# Designing a minibinder against a viral ankyrin repeat protein

The target is an ankyrin repeat protein from Megamimivirinae, a group of giant viruses, and the sequence used here may be just one domain of it. The binding site is a largely helical surface that mixes hydrophobic side chains with clusters of acidic ones.

Target sequence: MNYSETFFDQVSIKGNVKLLKCWLDSGLELKYTNIAFEFAESPEVLQWWLDSGLKIIYEDLDEYLHNEDIDMLNVWSKSGLPLIFSKNTSPIQSEEIIQWCIKNKVSKKVYMKKK

The binder is a 77-residue minibinder with three helices.

Starting design: VRYRSDSDESADRTRRLRAALRSFPKSNPSSRRRLVRRFLMEDFVRDFEYVMAVVQETPPSPELISELIDALSEMFQ

Folding the sequences together gives this model.
């Protein structure tokens, strides 16, 4: 009741699957925002959310792209959820991330190289 | 006199964080992560107290209570 959505957003970011599971199993309301998914630092916590049946909330996945977080990007691509990225923001410098984008049919406008 | 609940204040803080993130360039991800972490830590102690109050009001089984307390304690690393 009195705690904010940011508490479990932080739990998600830190990858504390044990706490998320215990809270949910206790029958308590779990409050969270898009921050729990857009800033998660652990593939394991993201997979927990995907397996939980809870609603997954995100505007875009830009943080993982620009952080060059291939492990998180792979969890998202395997999830079947839409790969939403902002276009025309900043070119991607990492060749590994560029190849990931090509493989996953991400628009050239997202990772575009200078000509 | 109108009183605002703690949850109204927390919702205001969350809206401010989202607004700050929208104004911050996405090409600088380490700065955005630091902003997010700082925002979440500002409320952490108070939110922990409220979380504990929820558990006390609606206590789960004794087995789950022990696991829950252990998991909550790990957040104080």

All structures and binding outcomes here are computed predictions, not measurements. Each step mutates the best design so far and is compared with it. Mutations always refer to the binder.

## The central helix and its neighbours

Step 1 makes R18Q/M41F/F48H, and the predicted direction of binding is downward. Beforehand, binder Arg18 in helix 1 hydrogen-bonds to target Asn34. In helix 2, Met41 grazes target Gln10 and Phe48 rests against target Phe7. The variant cannot be placed reliably on the target, so its contacts are unknown. Weakening the aromatic pairing with a polar histidine is one possible cause. The starting design stays.

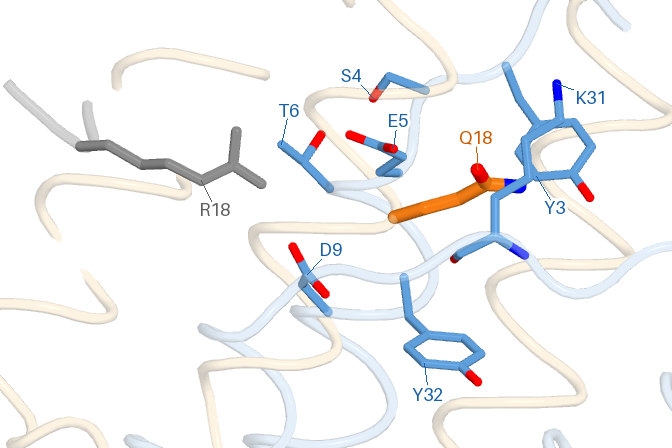
R18Q laid onto the earlier pose near target Ser4, Glu5, Thr6 and Asp9, with the old side chain gray, the new one orange and target residues blue. Here and below, any dashes link polar atoms that lie close in one sampled model; some don't hold up in repeat predictions, and the text doesn't count them.

Once R18K/R37L/Y50I is made in step 2, the binder is predicted to grip the target more tightly. Lys18 exchanges the hydrogen bond to target Asn34 for salt bridges with target Glu38, Glu59 and Asp60, an acidic cluster well suited to a positive charge. In helix 2, Leu37 gives up arginine's salt bridge to target Glu41 and lies against target Gln10, Ile13 and Lys14, whose side chains all offer nonpolar carbon. Ile50 keeps tyrosine's contacts with target Asn2 and Tyr3 and adds Met1. Any of these could contribute, and all three mutations are carried forward.

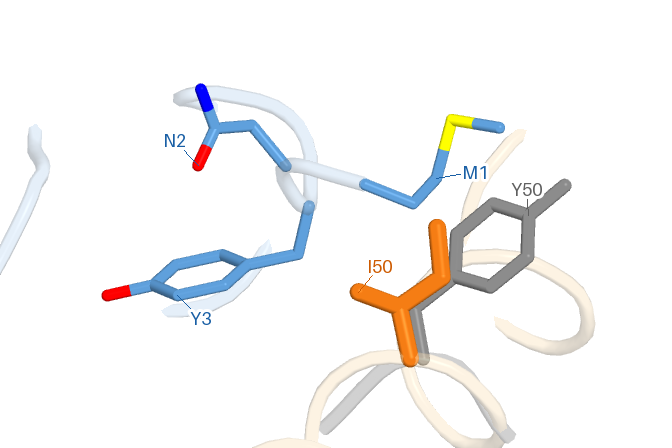
Y50I beside target Met1, Asn2 and Tyr3.

## Helix 1 and the flanking contacts

In step 3, Y3V/L17D/R32L seems to diminish predicted affinity. Binder Val3, in the N-terminal loop, gains a contact with target Ile57. However, Asp17 in helix 1 only brushes target Thr6 and Ile35, where leucine packed against Ile35 and Phe39. Leu32 in helix 2 loses arginine's salt bridge to target Glu63 and hydrogen bond to Asn67. Putting charge on a hydrophobic patch and removing it from an acidic one probably outweighs the gain. The mutations are dropped.

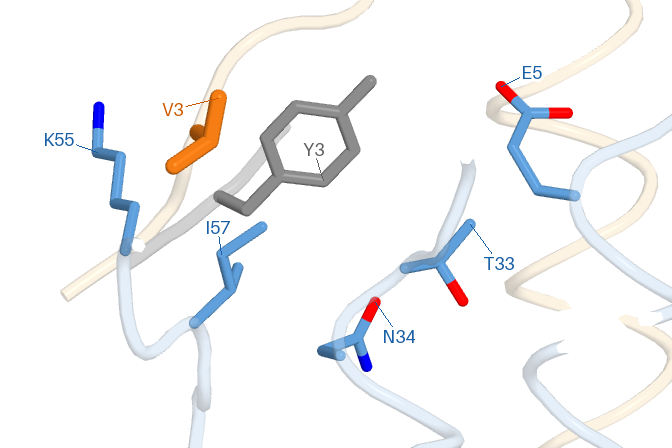
Y3V with target Glu5, Thr33, Asn34, Lys55 and Ile57.

With L17I/L64F/E74Y in step 4, predicted binding weakens sharply. Binder Leu17 had covered target Ile35 and Phe39. In helix 3, Leu64 had met target Cys22, Asp25 and Ser26, while Glu74 lay at the fringe of target Asn16 and Lys18. Changes in branching or bulk may spoil the fit, but no dependable pose emerges to show how. The step 2 design stands.

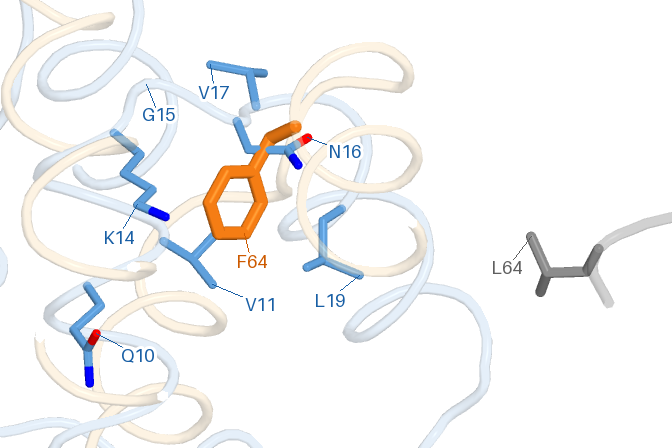
L64F laid onto the earlier pose, with target Gln10, Val11, Lys14, Asn16 and Leu19.

Step 5, T14Y, is worth a look because it impairs predicted binding. Binder Thr14 in helix 1 hardly reaches the target, whereas tyrosine packs against target Asn34, Ile35, Glu38 and Glu59 and hydrogen-bonds to the polar ones. Elsewhere, binder Arg13 leaves target Thr6, Leu17 leaves target Phe39, and Leu37 leaves target Gln10. The large ring may win its own contacts by displacing others. Threonine stays.

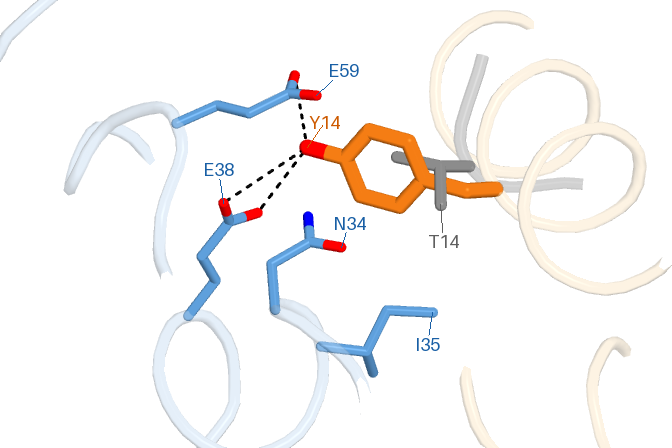
T14Y among target Asn34, Ile35, Glu38 and Glu59.

## Packing along helices 2 and 3

Step 6 makes L37I/F48H/A71P, and predicted binding moves steeply downward. The mutations alter binder Leu37 on target Gln10, Ile13 and Lys14, Phe48 on target Phe7, and Ala71 on target Lys18 and Leu19. Ala71 also makes a backbone hydrogen bond to target Asn16. Proline lacks an amide hydrogen and may distort helix 3, although F48H is also suspect, having appeared in step 1. No reliable pose is found, and none of the three is kept.

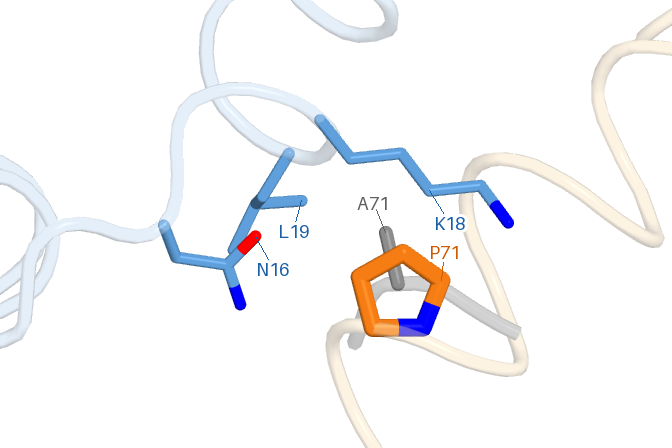
A71P beside target Asn16, Lys18 and Leu19.

Once V36M is made in step 7, the binder is expected to hold the target more loosely. The longer helix 2 side chain keeps valine's contact with target Phe39 and reaches target Ile13. Yet binder Leu17 loses target Phe39, Leu40 loses target Ile35, and Arg13 loses target Thr6. Compact valine probably leaves its neighbours more room, and it is retained.

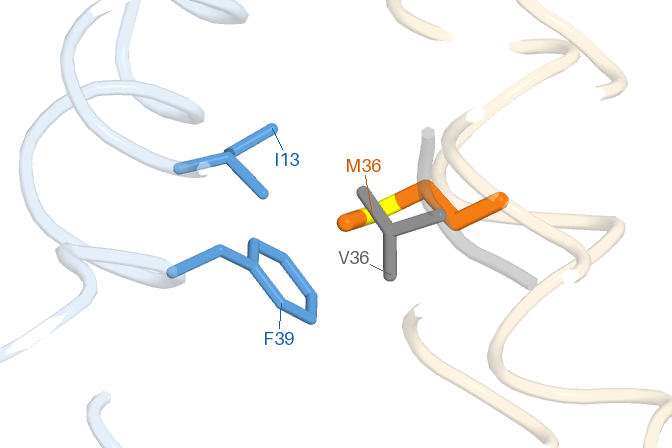
V36M between target Ile13 and Phe39.

## The two ends of the binder

In step 8, R2L seems to lower predicted affinity. Neither side chain at this loop position touches the target consistently. A backbone hydrogen bond between distant binder Met75 and target Lys14 disappears, but the contacts offer no clear explanation. Arg2 stays.

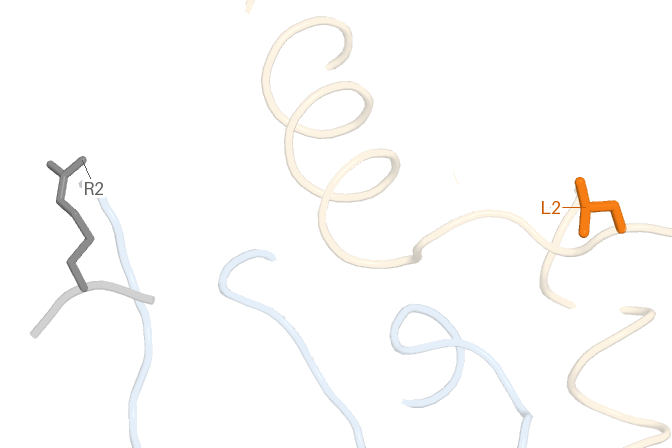
R2L, with the old binder laid onto the new pose and no target residue near enough to draw.

With Y3F/E74M/M75N in step 9, modelled binding weakens. Binder Phe3, like tyrosine, finds no lasting partner, and Met74 remains peripheral. Binder Met75 had packed against target Val11, Lys14, Asn16 and Leu19, whereas Asn75 hydrogen-bonds to target Gln10. The pose shifts, parting binder Leu17 from target Phe39 and binder Lys18 from target Glu38. A polar residue may suit this partly hydrophobic patch poorly, though its effect is not isolated. The set is discarded.

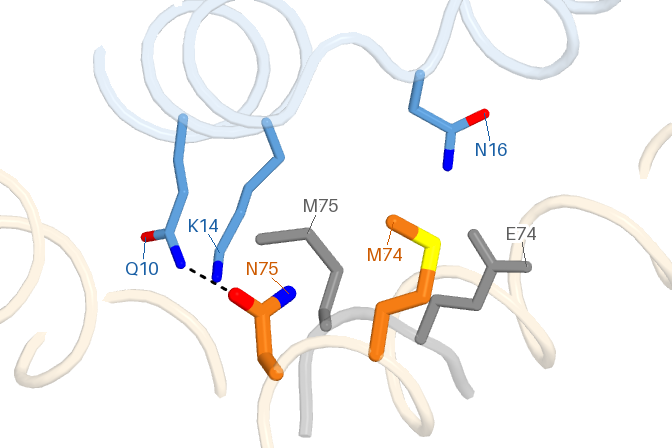
M75N and E74M near target Gln10, Lys14 and Asn16, with the old binder laid onto the new pose.

## Helix 2 and its adjoining loops

Step 10, D47F/V55M/A71D, deserves attention because it greatly impairs predicted binding. Binder Asp47 had hydrogen-bonded to the side chain and backbone of target Ser4, which phenylalanine cannot do. Binder Val55 had packed against target Trp23, and replacing Ala71 puts a charge where a methyl group met target Leu19. The variant has no trustworthy pose to separate these effects, and it is set aside.

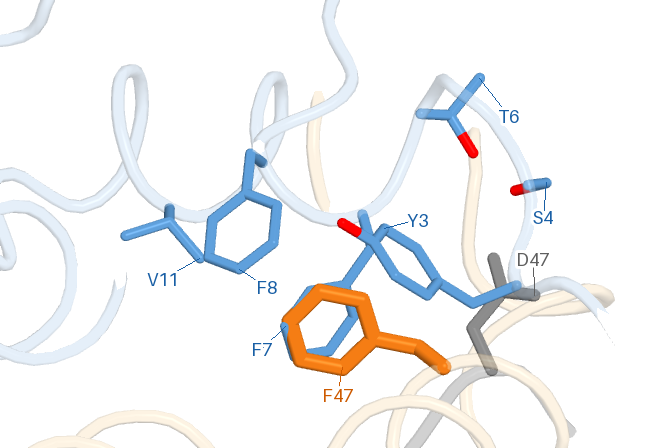
D47F laid onto the earlier pose, near target Tyr3, Ser4, Thr6 and Phe7.

Step 11 makes R33H, and the predicted trend in binding is downward. Binder Arg33 in helix 2 lies along target Ile13 and hydrogen-bonds to the backbone of target Glu41. Histidine keeps neither contact, probably because it is too short. Nearby packing rearranges, and binder Leu17 and Val36 both lose target Phe39. The step 2 design remains the best design so far.

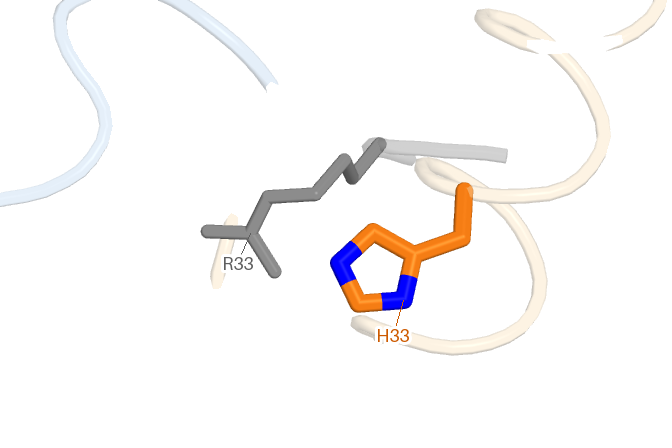
R33H, with the old binder laid onto the new pose and no target residue within drawing range.

Once P25S/V54I/M75I is made in step 12, the binder is predicted to grip more tightly. Binder Ser25, in the loop before helix 2, forms a backbone hydrogen bond to target His66 that proline did not, and binder Arg32 now packs on that histidine too. Ile54 keeps valine's contacts with target Trp23 and Leu28 and reaches target Tyr3, plausibly filling this hydrophobic patch better. Ile75 loses methionine's contacts, and binder Pro60 slips off target Ser26. The credit cannot be divided, and all three mutations are carried forward.

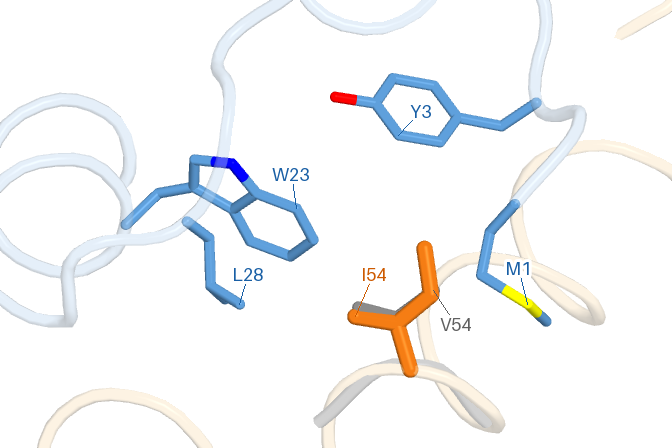
V54I with target Met1, Tyr3, Trp23 and Leu28.

In step 13, D47G appears to diminish predicted affinity severely. Binder Asp47 packs against target Tyr3, Ser4 and Phe7 and hydrogen-bonds to the Ser4 backbone. Glycine removes these side-chain interactions and may also loosen helix 2. This mutation alone leaves the binder without a dependable pose, suggesting that Asp47 is an anchor. It is retained.

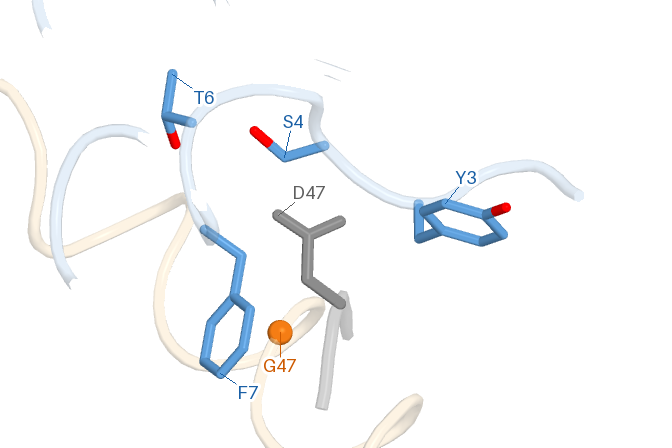
D47G beside target Tyr3, Ser4, Thr6 and Phe7.

With R4K/R33Y/F44Y in step 14, predicted binding falls sharply. Binder Arg4 had no regular partner, but Arg33 met target Ile13 and Glu41, and Phe44 packed against target Phe7 and Gln10. Tyrosine may lack arginine's flexibility at 33 or bury an unpaired hydroxyl at 44. With no reliable pose, both remain conjecture, and the step 12 design stands.

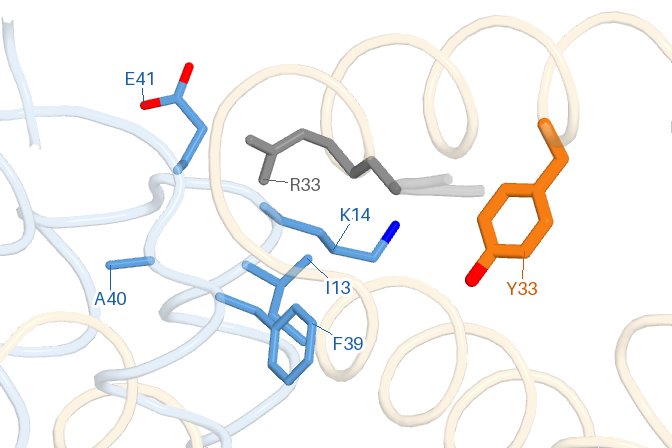
R33Y laid onto the earlier pose, near target Ile13, Lys14, Phe39 and Glu41.

Step 15, R2N/R4L/L37N, merits a look because it strongly impairs predicted binding. Binder Arg2 and Arg4 have little contact to lose, whereas Leu37 covers target Gln10, Ile13 and Lys14. Polar asparagine is likely a poor substitute, although step 8 shows that changing Arg2 can also carry a cost. The variant cannot be placed with confidence and is dropped.

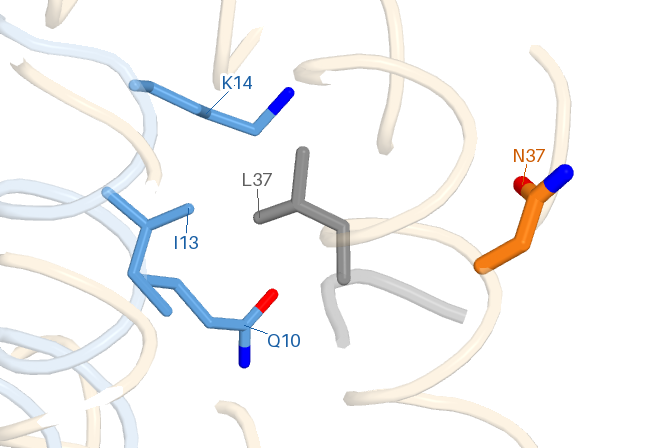
L37N laid onto the earlier pose, beside target Gln10, Ile13 and Lys14.

Step 16 makes P60L, and the predicted direction of binding is upward. In the loop between helices 2 and 3, leucine restores the contact with target Ser26 that proline had lost. Binder Leu64 also reaches target Ser26, and Leu68 settles against target Cys22 and Trp23, though some other helix 3 contacts lapse. A longer side chain and a freer backbone may help seat this helix. The mutation is kept.

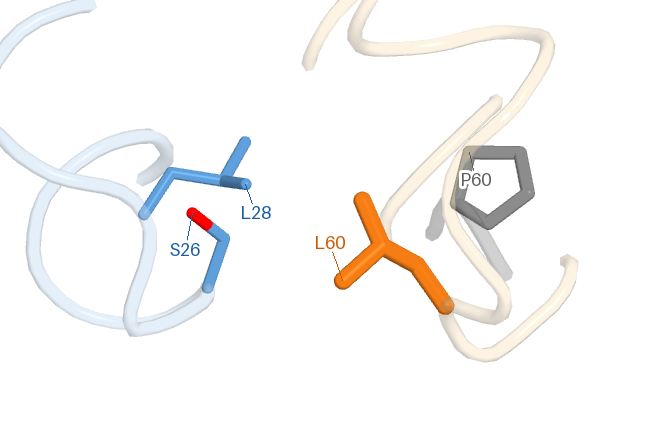
P60L near target Ser26 and Leu28.

## What the target wants from a binder

The best design overall carries R18K/P25S/R37L/Y50I/V54I/P60L/M75I. It is predicted to bind far better than the starting design, with a confidently modelled interface in which binder Ile75 now touches target Val11, Lys14 and Asn16.

Final design: VRYRSDSDESADRTRRLKAALRSFSKSNPSSRRRLVLRFLMEDFVRDFEIVMAIVQETPLSPELISELIDALSEIFQ

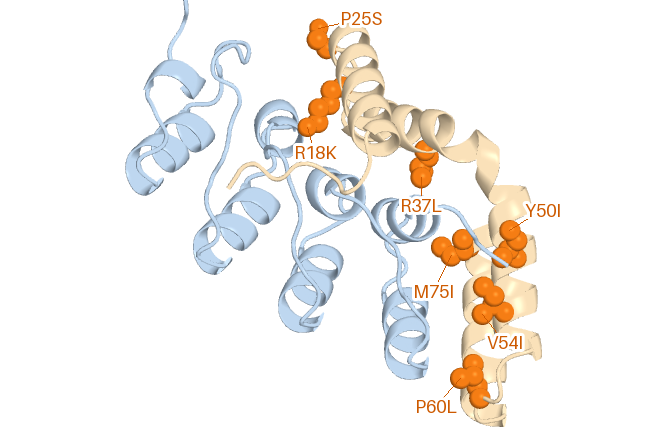
The final complex, with the target pale blue, the binder pale orange and side chains that differ from the start as orange spheres.

The predictions favor a broad hydrophobic face. Binder Leu17, Leu21, Val36 and Leu40 cover target Ile35 and Phe39, while Leu37 meets target Ile13. Binder Phe44, Ile50, Val51, Ile54 and Val55 run along target Tyr3, Phe7 and Trp23. Binder Leu60 and the nonpolar side of helix 3 extend this face over target Leu19, Cys22 and Ser26.

They also favor well-placed polar groups: binder Asp47 at target Ser4, binder Lys18 at the target's acidic cluster, binder Arg32 at target Glu63, and a long arginine at binder position 33. Single mutations support keeping Asp47, Arg33 and Arg2 and adopting Leu60. The other preferences rest on contacts and combined mutations.

The predictions argue against tyrosine at binder position 14 and methionine at 36, which add local contacts while neighbours lose theirs. More tentatively, they disfavor polar residues at binder positions 17, 37, 48 and 75, and proline or aspartate at 71.